Interviewer: The target is the PIK helical domain of the yeast phosphatidylinositol 4-kinase PIK1: MHKASSSKKSFDDTIELKKNEQLLKLINSSEFTLHNCVELLCKHSENIGIHYYLCQKLATFPHSELQFYIPQLVQVLVTMETESMALEDLLLRLRAENPHFALLTFWQLQALLTDLSTDPASYGFQVARRVLN

The starting design is an 82-residue minibinder: MSLREEIEEIIENFDGSLKEAMLKMYRAYKGYAHETGNIEEAIEELRRVLEELAEEYAGDPEKKEVLERGRRIVRRVLEMAQ

Where do they meet?

Designer: Binder helices 2, 3 and 4 cover a mostly helical surface of the target. It includes nonpolar Pro99, Leu103, Leu104, Phe106 and Trp107, along with polar His100 and Gln110 and charged Arg95 and Asp115. All structures and binding outcomes here are computed predictions, with no experimental measurement behind them.

Interviewer: The first trial mutates the binder with Ile39Asn. What happens?

Designer: It is predicted to improve binding greatly and becomes the reference, the design that later mutations build on. Either side chain rests against target His100, and binder Ala81 gains contact with target Pro99. A polar amide may suit the histidine, but the contacts hardly explain so large a gain.

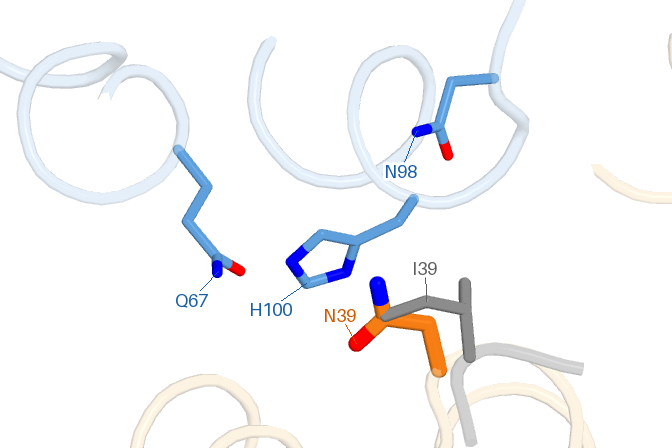
Ile39Asn beside target Gln67, Asn98 and His100, with the old side chain gray, the new one orange and target residues blue. Throughout, dashed lines are the polar contacts of just the one model drawn; the description keeps to bonds found in a majority of the models.

Interviewer: What about Leu46Ile?

Designer: That is predicted to impair binding severely, so Leu46 stays. From helix 3, it lies against target Leu103 and Trp107, whereas the mutant has no reliable placement. Isoleucine is equally large but branches nearer the backbone, which suggests that shape matters here.

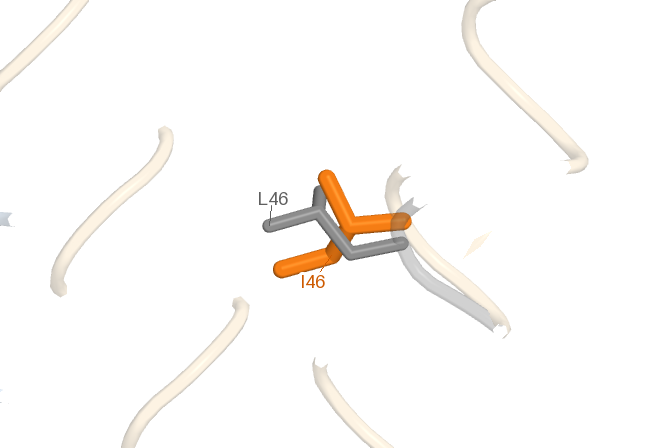
Leu46Ile, with the old binder laid onto the new pose.

Interviewer: And Met25Ala + His34Gln, on helix 2?

Designer: Predicted binding is essentially unchanged, and the reference stands. Alanine only grazes target Trp107, which methionine leans on, while glutamine keeps histidine's contact with target Phe68. Binder Tyr26 also loses target Pro71. The long side chain at 25 appears dispensable, at least in this pairing.

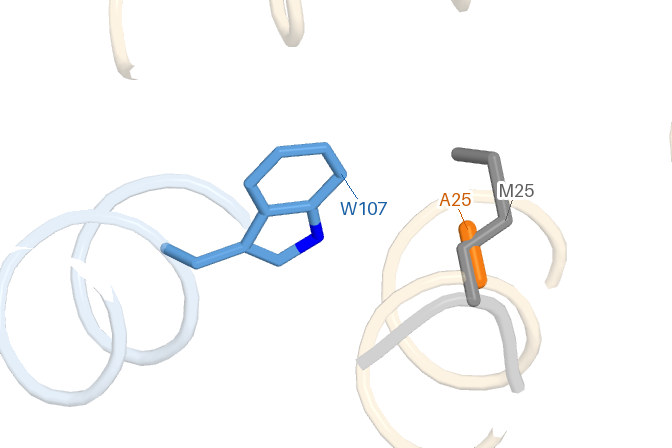
Met25Ala beside target Trp107.

Interviewer: How does Tyr26Leu + Lys30Val + Ile73Phe fare?

Designer: The combination is predicted to impair binding and is dropped. Leu26 loses tyrosine's contact with target Pro71 and its hydrogen bond to the target's Leu104 backbone, and Val30 scarcely reaches Leu104. Phe73 adds target Phe106 and Leu132, but binder Met22 and Leu46 lose contacts. The ring may displace its neighbours, though no mutation is isolated.

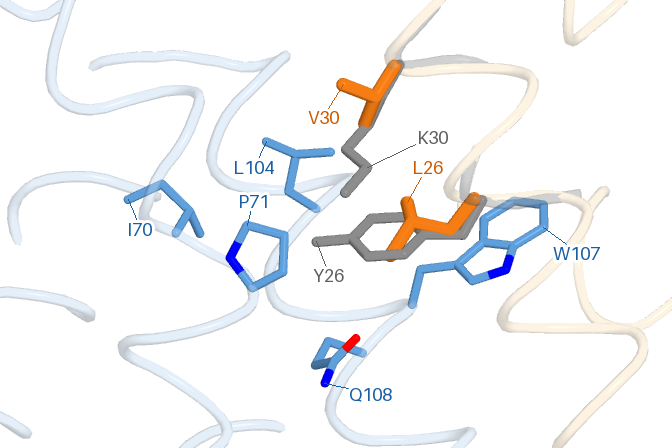
Tyr26Leu and Lys30Val near target Pro71, Leu104, Trp107 and Gln108.

Interviewer: What does Lys19Arg + Arg76Met do?

Designer: It is predicted to impair binding sharply, so neither is kept. In the reference, binder Lys19 forms a salt bridge with target Asp115, and Arg76 hydrogen-bonds to the backbone of target Leu132 and Asn133. Methionine's side chain cannot donate those bonds, but the mutant's position is uncertain and either change could be responsible.

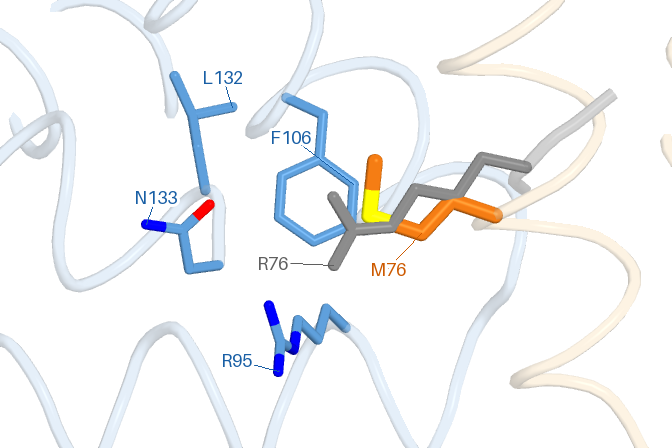
Arg76Met with target Arg95, Phe106, Leu132 and Asn133.

Interviewer: And Tyr26Leu + Thr36Ile + Asn39Ile?

Designer: This set is predicted to improve binding and becomes the reference. Leu26 gives up tyrosine's hydrogen bond but still meets target Pro71, Leu104, Trp107 and Gln108, and binder Lys30 now reaches Pro71 too. Position 36 has no lasting target contact either way. Position 39 returns to isoleucine against target His100, so asparagine is not essential despite its earlier gain. The credit belongs to the set as a whole.

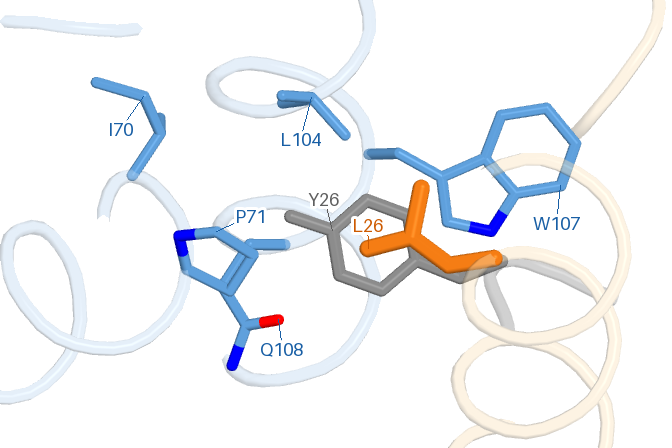
Tyr26Leu among target Pro71, Leu104, Trp107 and Gln108.

Interviewer: What comes of Leu26Glu?

Designer: Binding is predicted to stay about level, and leucine remains. Glutamate still touches target Leu104, Trp107 and Gln108, though binder positions 26 and 30 both lose target Pro71. Its methylene groups may supply enough contact while the charge stays solvated.

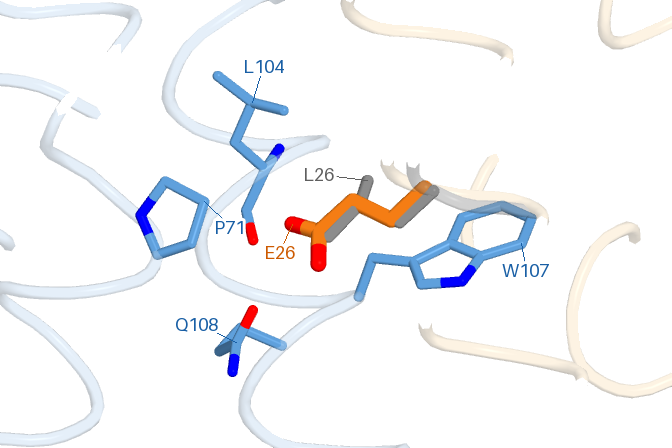
Leu26Glu with target Pro71, Leu104, Trp107 and Gln108.

Interviewer: How about Lys19Met + Gly70Lys + Ala81Phe?

Designer: Together they are predicted to impair binding greatly and are discarded. No dependable bound arrangement emerges. Methionine cannot keep the salt bridge to target Asp115, and helix 4 gains bulk where Gly70 and Ala81 only brush target Trp107 and Pro99, respectively. Lost charge pairing and crowding are both plausible causes.

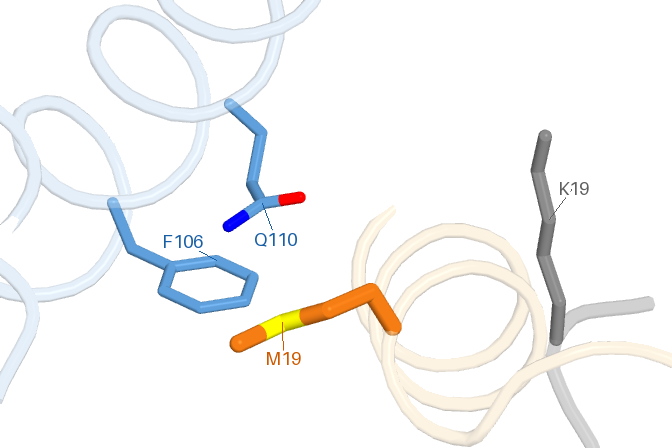
Lys19Met, with the old binder laid onto the new pose and target Phe106 and Gln110 drawn.

Interviewer: What happens with Ile73Trp?

Designer: It is predicted to impair binding, so Ile73 stays. On helix 4, isoleucine sits against target Phe106, Trp107 and Gln110. Tryptophan adds target Leu132 and a hydrogen bond to Gln110, but leaves Trp107. Binder Met22 also loses target Ala111, and binder Leu46 loses target Leu103. The large ring seems to gain its contacts at the expense of the surrounding fit.

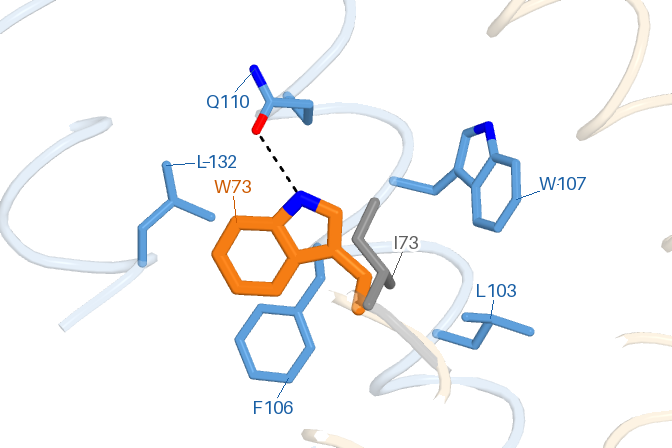
Ile73Trp among target Leu103, Phe106, Trp107, Gln110 and Leu132.

Interviewer: And Arg76Trp?

Designer: This mutation is also predicted to impair binding and is left behind. Tryptophan keeps contact with target Phe106 and removes a positive charge near target Arg95, but forfeits the backbone hydrogen bonds to target Leu132 and Asn133. Binder Val77 and Met80 lose Phe106, and Leu46 loses target Trp107. Arginine's bonding apparently outweighs any repulsion.

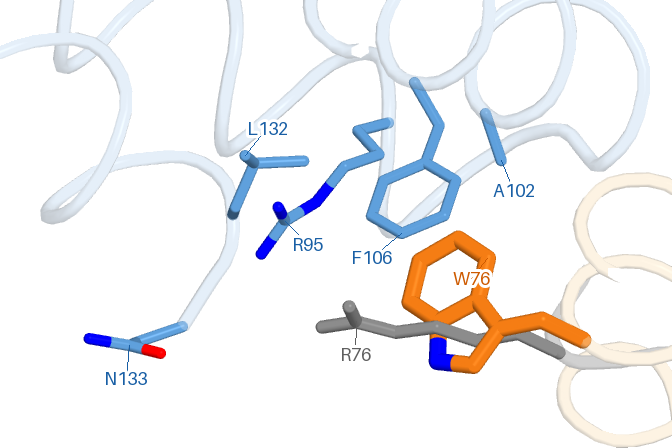
Arg76Trp near target Arg95, Phe106, Leu132 and Asn133.

Interviewer: What does Lys30His do?

Designer: It is predicted to improve binding, giving a new reference. Lysine, on helix 2, touches target Pro71 and Leu104. Histidine keeps Leu104, trades Pro71 for target Gln67 and Phe68, and hydrogen-bonds to Gln67. A compact polar ring probably suits this mix of amide and aromatic neighbours, even though binder Tyr29 slips off Leu104.

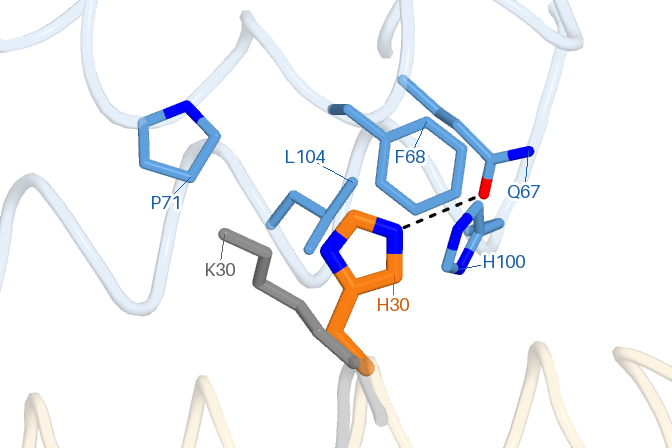
Lys30His with target Gln67, Phe68, Pro71 and Leu104.

Interviewer: How does Leu23Tyr + Leu26Trp + Ile73Tyr fare?

Designer: The trio is predicted to impair binding severely, and the reference holds. Binder Leu23 normally meets target Ala111, while Leu26 and Ile73 both touch target Trp107. With aromatic rings at all these positions, the binder cannot be placed with confidence. Crowding is a reasonable guess, but the blame cannot be divided.

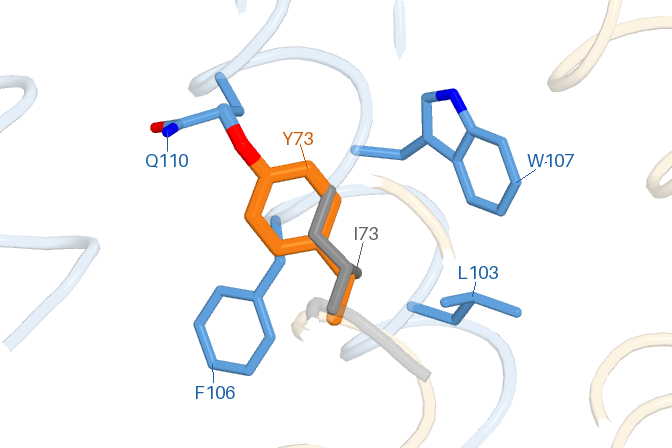
Ile73Tyr beside target Leu103, Phe106, Trp107 and Gln110.

Interviewer: What about Leu26Arg + Arg75Glu?

Designer: The pair is predicted to improve binding slightly and is carried forward. Arg26 lies along target Pro71, Leu104 and Trp107 and hydrogen-bonds to Gln108, which leucine only touches. Binder Tyr29 regains Leu104, while Ala81 loses target Pro99. Position 75 makes no persistent target contact in either form, though its charge reversal could act indirectly.

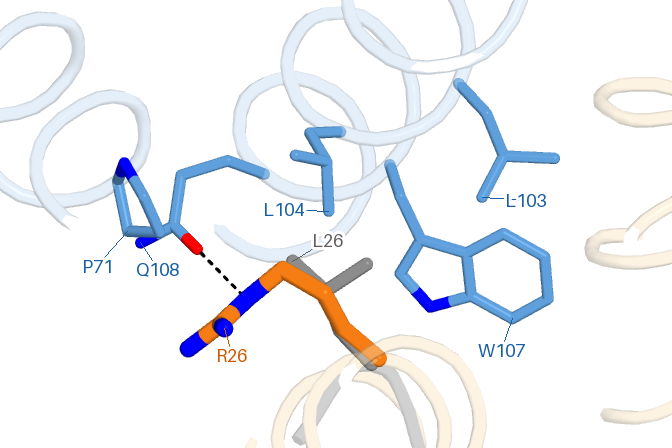
Leu26Arg among target Pro71, Leu104, Trp107 and Gln108.

Interviewer: And Arg26Leu, with Glu75 in place?

Designer: Predicted binding barely moves, so Arg26 stays. Leucine touches target Leu104, Trp107 and Gln108 without the hydrogen bond. Other contacts shift both ways: binder Ile73 gains target Phe106, for example, while Leu46 loses target Leu103. The previous small gain therefore cannot be assigned to arginine alone.

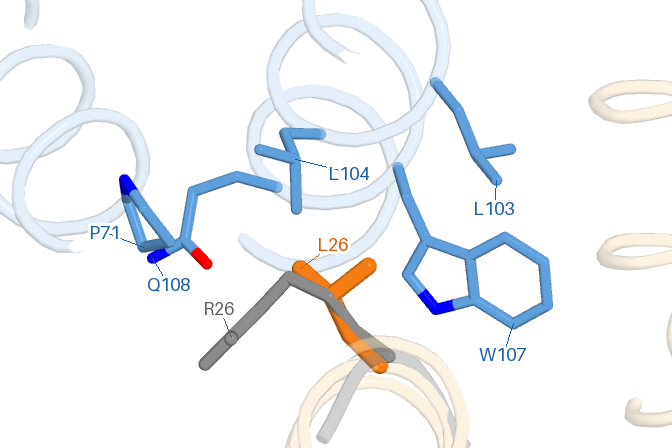
Arg26Leu near target Pro71, Leu104, Trp107 and Gln108.

Interviewer: What comes of Arg26Tyr + Tyr57Phe + Arg76Lys?

Designer: It is predicted to impair binding greatly and is not adopted. Tyr26 hydrogen-bonds to target His100 instead of Gln108. Lys76 keeps the backbone bond to target Leu132 but loses Asn133, and position 57 has no steady contact before or after. Binder Lys19 also loses its salt bridge to target Asp115. This suggests a shifted interface, with no single mutation shown to cause it.

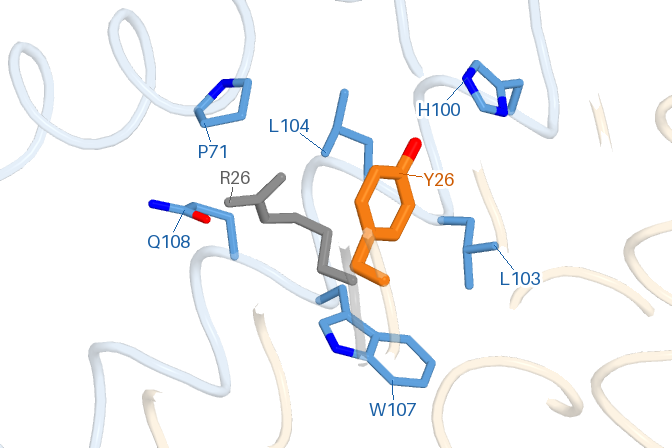
Arg26Tyr with target His100, Leu103, Leu104, Trp107 and Gln108.

Interviewer: Which design is best overall?

Designer: The one carrying Tyr26Arg + Lys30His + Thr36Ile + Arg75Glu, which together are predicted to improve binding greatly over the start: MSLREEIEEIIENFDGSLKEAMLKMRRAYHGYAHEIGNIEEAIEELRRVLEELAEEYAGDPEKKEVLERGRRIVERVLEMAQ

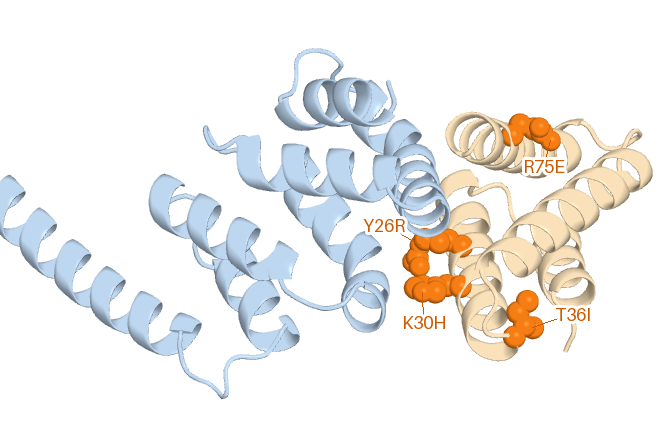
The final complex, with the target pale blue, the binder pale orange and side chains that differ from the start as orange spheres.

Interviewer: So what does this target want from a binder?

Designer: The predictions favor closely fitted nonpolar side chains over target Leu103, Phe106 and Trp107, supplied by binder Met22, Leu46, Leu50, Ile73 and Val77. Around them, they favor polar partners: binder Lys19 for target Asp115, Arg76 for the target backbone at Leu132 and Asn133, and His30 for target Gln67. Single mutations support Arg76 and His30, whereas Lys19 changes only in combinations.

Binder position 26 is permissive, with leucine faring much like glutamate or arginine, and both asparagine and isoleucine at 39 appear in improved designs. The predictions argue against isoleucine at 46, large rings at 73 and giving up arginine's hydrogen bonds at 76. An added contact seems to offer little when it disturbs the fit around target Trp107.